# Redesigning a nanobody against HspR

Our target is HspR, a putative chaperone locus transcriptional regulator from Actinomycetes.

Target sequence: MSPSDVDPAQGVYGISVAADLVGMDPQSLRAYERRGLLDPARTGGGTRRYSSDDLARLQRIGHLLAAGLNLAGIARVLELETENARLRAALELTQAADVKPPPRPDRPRATD

Starting nanobody, numbered sequentially along the chain: EVQLVESGGGLVQAGGSLRLFCAASGFTVSNYLTSWLRQAPGKRREWVALIDAQGRIDYADSVKDRFTISRDNAKNTVSLQMNSLKPEDTAIYFCARARKKYPSTSGRQEYYWGQGTQVTVSS

Modelled complex:
């Protein structure tokens, strides 16, 4: 994959921009963090920086709220999704014959 | 930048032990699922062990009870303690981090990979 792709875990957005992008108010983002529903990065000065992974998580939270769950139910669903992902990872990696290995980073080679 | 650097490989006698390290930079290792895989010459890549963000652990049957995965959050590393090594454990060992910080229930999980470290077990 091209190195031009931004790491989805890299914190890019401040809280006001992140909140605007997901259609939430900033106090909600802080409340979700306090409940452990997401864990944004911080700068050296302590300022929150939200990644595109954090935005996707916030959008997931919003979807679950719209489905009628309260925050306790959302925490439960997200915990179960994490466990499901772990079990699926073990299965997918056990089937590694179908997964193309990454190229090793090249050492300088003879030009050919 | 996301980097994973494996170290600790080398030559060891059968029955011996080695400890591999996966040093992470550009991210906090405890936020992600990290996996060890290995590839012997001429063989397909084989999954070895994983640890997720919650500290839950799984092992491939071939290494269960001999290998132990662990995480050191202070050093931002994941380790693989390999005991009772056999010649069939000879391989390049890679660590890989799941691409997403928060897991999804859909689609295949993508990974960032390290360069690998050679483990050679002589009989």
């Amino acid at each position: 994959m091209s190195p031009s792709d931004v790491d989805p875990a890299q914190g890019v957005y401040g809280i006001s921009v992140a909140a605007d992008l997901v259609g939430m108010d900033p106090q909600s983002l802080r409340a979700y963090e306090r409940r452990g529903l997401l864990d944004p990065a911080r700068t050296g000065g302590g300022t929150r920086r939200y990644s595109s992974d954090d935005l996707a998580r916030l959008q997931r939270i919003g979807h679950l709220l719209a489905a009628g769950l309260n925050l306790a139910g959302i925490a439960r669903v997200l915990e179960l999704e994490t466990e499901n992902a772990r079990l699926r990872a073990a299965l997918e990696l056990t089937q590694a014959a179908d997964v193309k290995p990454p190229p090793r980073p090249d050492r300088p080679r003879a030009t050919d | 930048e996301v980097q994973l650097v494996e170290s600790g490989g080398g030559l060891v006698q059968a029955g011996g032990s080695l400890r591999l390290f996966c040093a992470a930079s550009g991210f906090t290792v405890s936020n992600y699922l990290t996996s060890w895989l290995r590839q012997a010459p001429g063989k397909r890549r084989e999954w070895v062990a994983l640890i997720d963000a919650q500290g839950r652990i799984d092992y491939a049957d071939s290494v269960k009870d001999r290998f132990t995965i662990s995480r050191d959050n202070a050093k931002n590393t994941v380790s693989l303690q390999m005991n009772s090594l056999k010649p069939e454990d000879t391989a390049i060992y890679f660590c890989a981090r799941a691409r997403k910080k928060y897991p999804s229930t859909s689609g295949r999980q993508e990974y960032y990979w390290g360069q690998g470290t050679q483990v050679t077990v002589s009989s």

All the structures and binding effects here are computed predictions, not measurements.

## L33→K

We begin in CDR1 with L33→K, which is predicted to impair binding severely. The binder's leucine rests against target A89, whereas the lysine design cannot be placed reliably on the target. A charge is probably unwelcome beside that small nonpolar side chain.

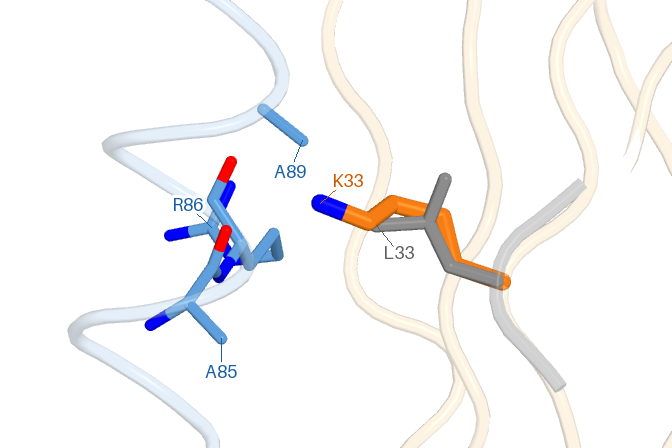
L33→K laid onto the earlier pose, with the old side chain gray, the new one orange and target A85, R86 and A89 blue. Dashes in these pictures mark polar contacts in a single prediction; the description keeps to bonds found in a majority of the models.

## R56→N

In CDR2, R56→N leaves predicted binding about the same. The arginine forms a salt bridge with target E83 but also sits near the positive R86. Asparagine still touches R86 and sheds both the attraction and the repulsion, which may cancel out. We keep the starting design.

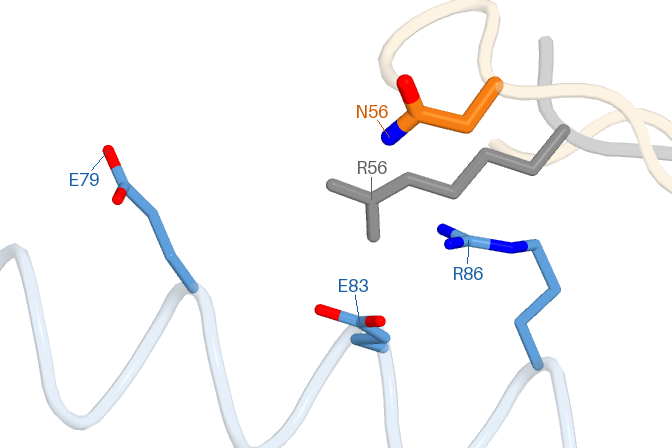
R56→N beside target E79, E83 and R86.

## D52→S + D58→Y

Together, D52→S + D58→Y are predicted to impair binding greatly. Both CDR2 aspartates form salt bridges with target R86, and without them no convincing complex emerges. Losing the negative charge around that arginine is a likely cause, though we cannot apportion the effect.

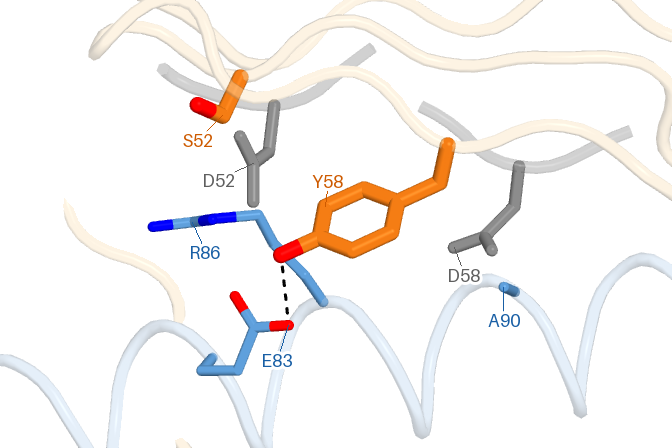
D52→S + D58→Y with target E83, R86 and A90.

## R56→L + Y102→R

Next comes R56→L + Y102→R, predicted to impair binding sharply. Leucine cannot keep the bridge from binder position 56 to target E83. In CDR3, Y102 nestles against target L38, D53, D54 and R57, hydrogen bonding to D54 and the backbone of D39. Arginine may fit that niche poorly despite the nearby acids, but we have no dependable structure to check.

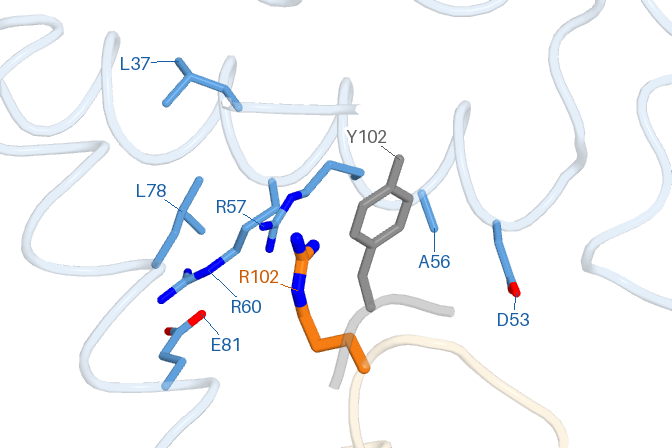
Y102→R laid onto the earlier pose, among target L37, D53, A56, R57, R60, L78 and E81.

## Y102→R + T105→P

Y102→R + T105→P is also predicted to impair binding heavily, leaving the nanobody's placement uncertain. Besides the tyrosine, this design replaces a threonine that touches target E81 and hydrogen bonds through its backbone to R88. Suspicion falls on the substitution shared with the previous design, although neither isolates it.

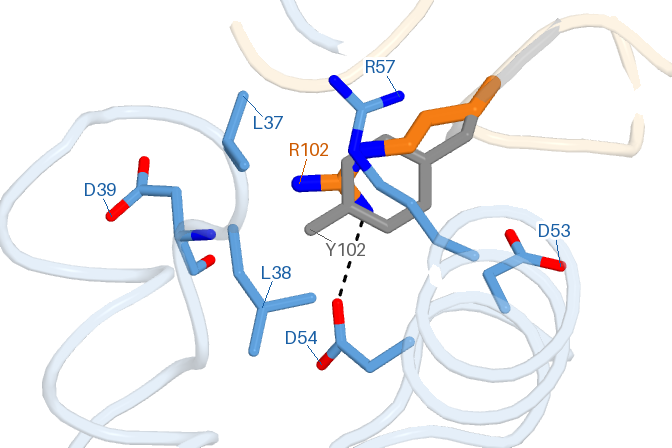
Y102→R with target L37, L38, D39, D53, D54 and R57.

## Y112→L

At the end of CDR3, Y112→L is predicted to improve binding. The tyrosine only grazes target D7 and P8, and leucine only grazes M1 and S2. The gains appear in CDR1: binder F27 meets target D7, binder N31 meets A9, and binder Y32 hydrogen bonds to the A9 backbone. Perhaps the substitution lets the target's N-terminal segment settle against that loop. This design becomes the running best.

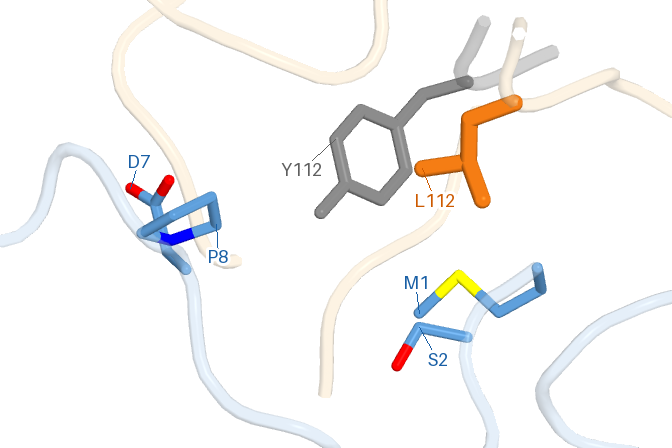
Y112→L near target M1, S2, D7 and P8.

## Y32→L + L112→F

With Y32→L + L112→F, predicted binding hardly changes. Binder position 32 gives up hydrogen bonds to target D7 and A9, and the new phenylalanine merely brushes D7. Other CDR1 contacts go too, but binder R99 and K100 now lean on target P8, possibly compensating. We carry neither substitution forward.

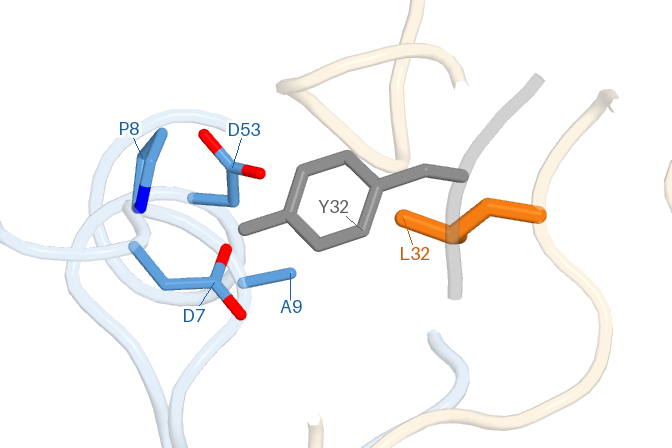
Y32→L with target D7, P8, A9 and D53.

## K100→G

The CDR3 substitution K100→G is predicted to impair binding. Neither residue makes much contact with target D53, yet the nanobody shifts, and its L33 loses hold of target R86 and A89. Glycine may loosen the loop, with consequences elsewhere in the interface.

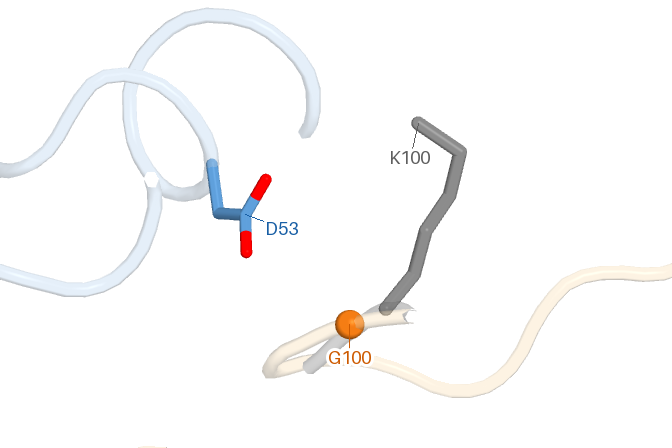
K100→G beside target D53.

## G107→Q

G107→Q makes little difference to predicted binding. Glycine's backbone hydrogen bond to target R88 disappears and glutamine just skims E92, while binder T105 picks up a contact with target N84. It looks like an even trade, and the running best stands.

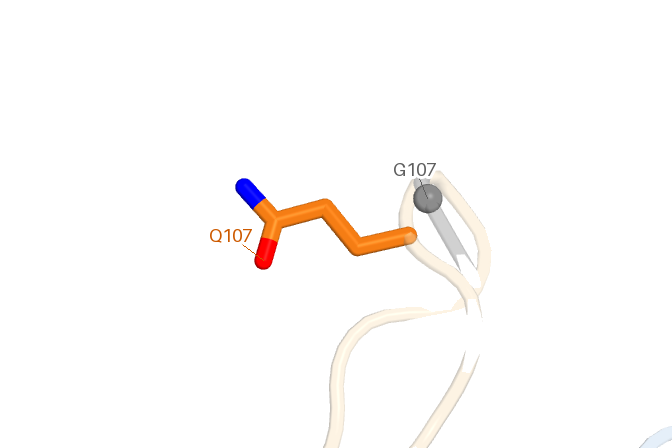
G107→Q, with no target residue close enough to draw.

## Y111→M

Now take Y111→M, which is predicted to impair binding badly. Both side chains lie against target L93, but with methionine the nanobody moves, and its F27 and N31 lose their contacts with target D7 and A9. The rigid ring may set an orientation that a flexible chain cannot hold.

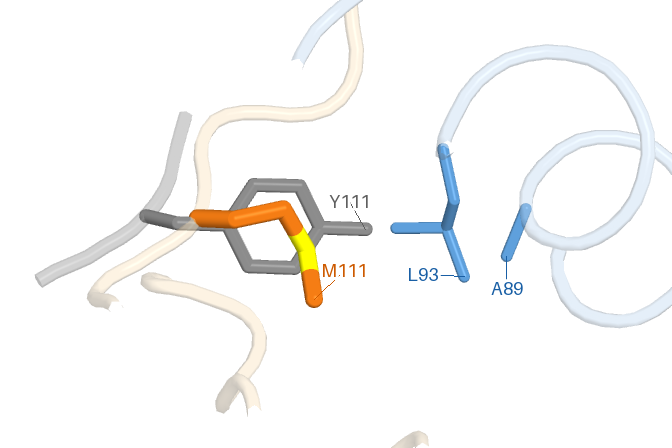
Y111→M with target A89 and L93.

## Q109→V

Nearby, Q109→V is predicted to impair binding by a wide margin. Glutamine hydrogen bonds to the backbone of target A85; valine instead sits against E92 and bonds to it through its own backbone. Binder R56 loses its packing with target R86, while binder S104 gains a hydrogen bond to R88. These exchanges do not explain so large a drop.

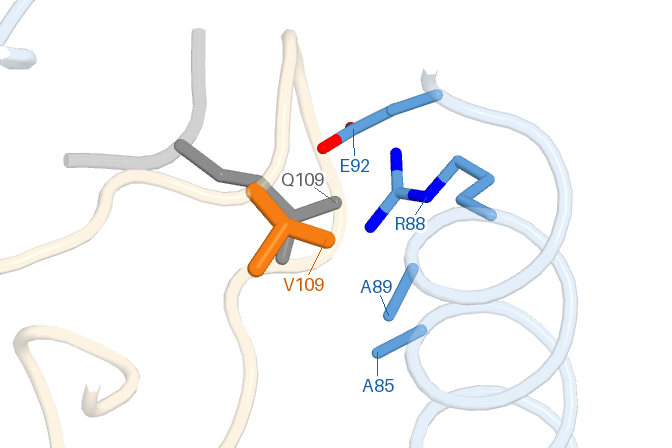
Q109→V among target A85, R88, A89 and E92.

## D58→Y

On its own, D58→Y is predicted to impair binding strongly. Tyrosine still touches target R86 and hydrogen bonds to it, but the salt bridge is gone, along with some distant contacts to target D7, A9 and L38. A neutral hydrogen bond seems a poor replacement for the charge here, and the added bulk may also matter.

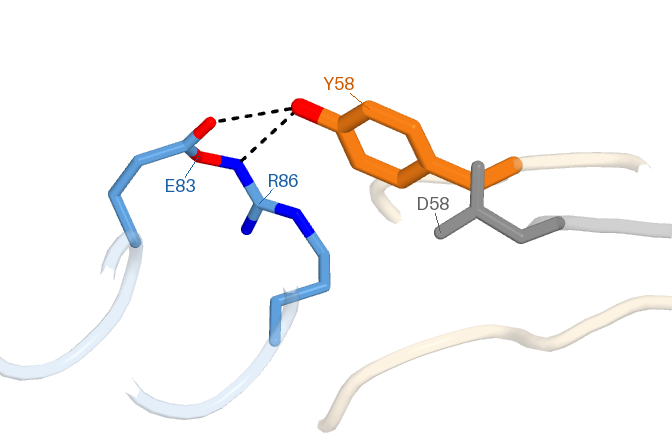
D58→Y beside target E83 and R86.

## K100→G + T105→P

The pair K100→G + T105→P leaves predicted binding roughly level. The nanobody repositions, with proline against target R60 where threonine met E81, and glycine still only marginally near D53. A backbone hydrogen bond to target N84 appears as one to R88 goes. Since K100→G alone is unfavorable, proline seems to offset its cost. We stay with the running best.

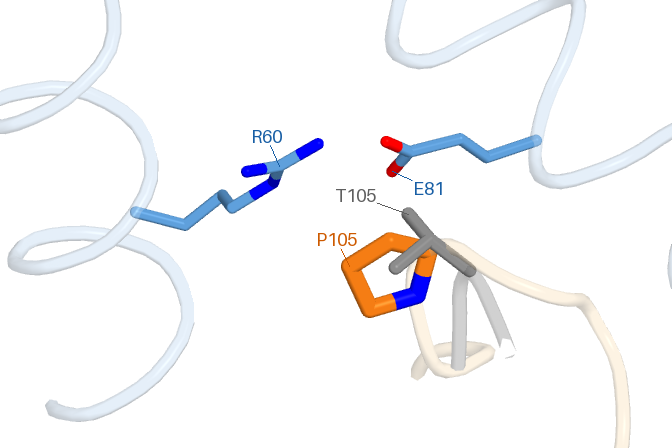
T105→P with target R60 and E81.

## L50→F + K101→R

L50→F + K101→R is predicted to impair binding drastically, and yields no trustworthy arrangement of the two proteins. Binder L50 lies against target R86 and A90, while binder K101 forms a salt bridge with D54 and hydrogen bonds to D39 and D53. Both substitutions keep the general chemistry but add bulk, so either might overcrowd its site.

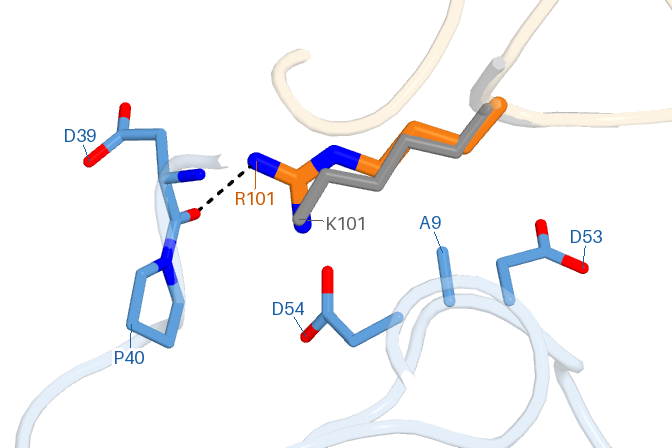
K101→R among target A9, D39, P40, D53 and D54.

## Y102→V

The single substitution Y102→V is predicted to impair binding severely, with no credible complex to inspect. Valine lacks both the ring that spreads across target L38, D53, D54 and R57 and the hydroxyl available for hydrogen bonding. That suggests losing the tyrosine could also account for both Y102→R outcomes.

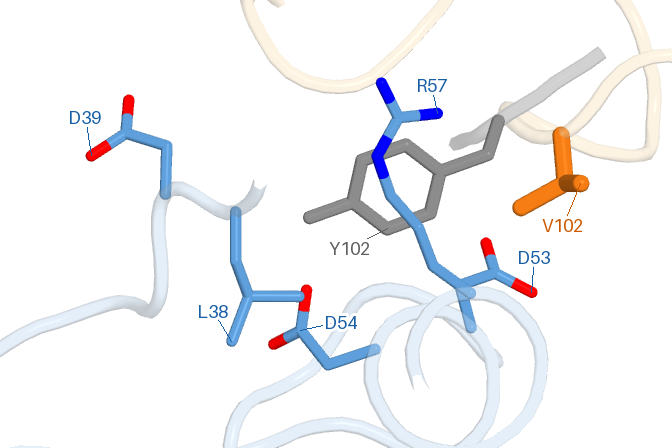
Y102→V with target L38, D39, D53, D54 and R57.

## K100→R + T105→N

In CDR3, K100→R + T105→N is predicted to improve binding. Where lysine scarcely reaches target D53, arginine lies against it and forms a salt bridge. Asparagine keeps the contact with target E81 and adds a backbone hydrogen bond to R88, and framework R44 meets target A97. Either substitution could be responsible, and we carry both forward.

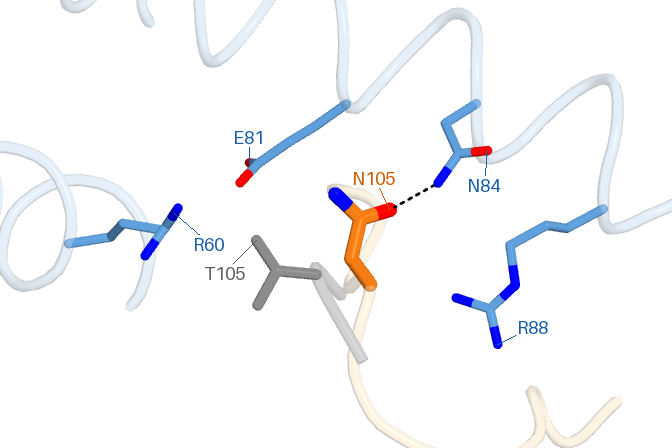
T105→N among target R60, E81, N84 and R88.

## K100→R + T105→N + Y112→L

Our best design overall carries K100→R + T105→N + Y112→L. The combination is predicted to improve binding greatly over the start, with moderate confidence in the modelled interface.

Final sequence: EVQLVESGGGLVQAGGSLRLFCAASGFTVSNYLTSWLRQAPGKRREWVALIDAQGRIDYADSVKDRFTISRDNAKNTVSLQMNSLKPEDTAIYFCARARRKYPSNSGRQEYLWGQGTQVTVSS

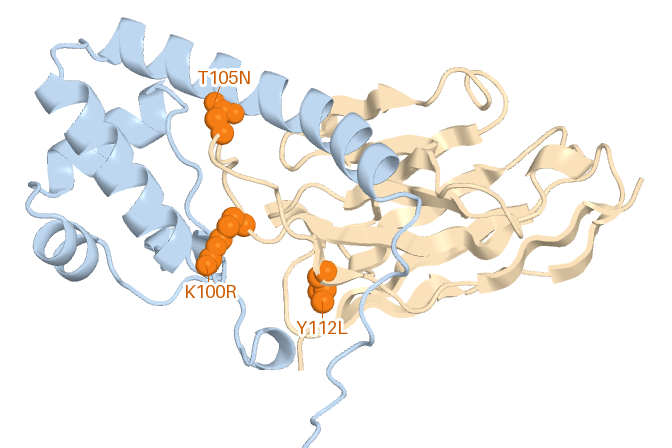
The whole final complex, with the target pale blue, the binder pale orange and the side chains of K100→R + T105→N + Y112→L as orange spheres.

So what does HspR want from a binder? Around target D53 and D54, the predictions favor tyrosine at binder position 102, beside the positive R100 and K101. Around target R86, they favor aspartates at binder positions 52 and 58, with the direct evidence at 58. Along the target helix bearing R86, A89 and L93, they favor leucines at binder positions 33 and 50 and tyrosine at 111, although position 50, like 101, changes only in a pair.

The predictions also prefer glutamine to valine at binder position 109, for unclear reasons, and leucine to tyrosine at 112, apparently through contacts made elsewhere. Binder positions 56 and 107 each tolerate a neutral polar replacement.

What they discourage is putting a charge at binder position 33, removing the acids facing target R86, giving up the rings at binder positions 102 and 111, or introducing glycine alone at 100.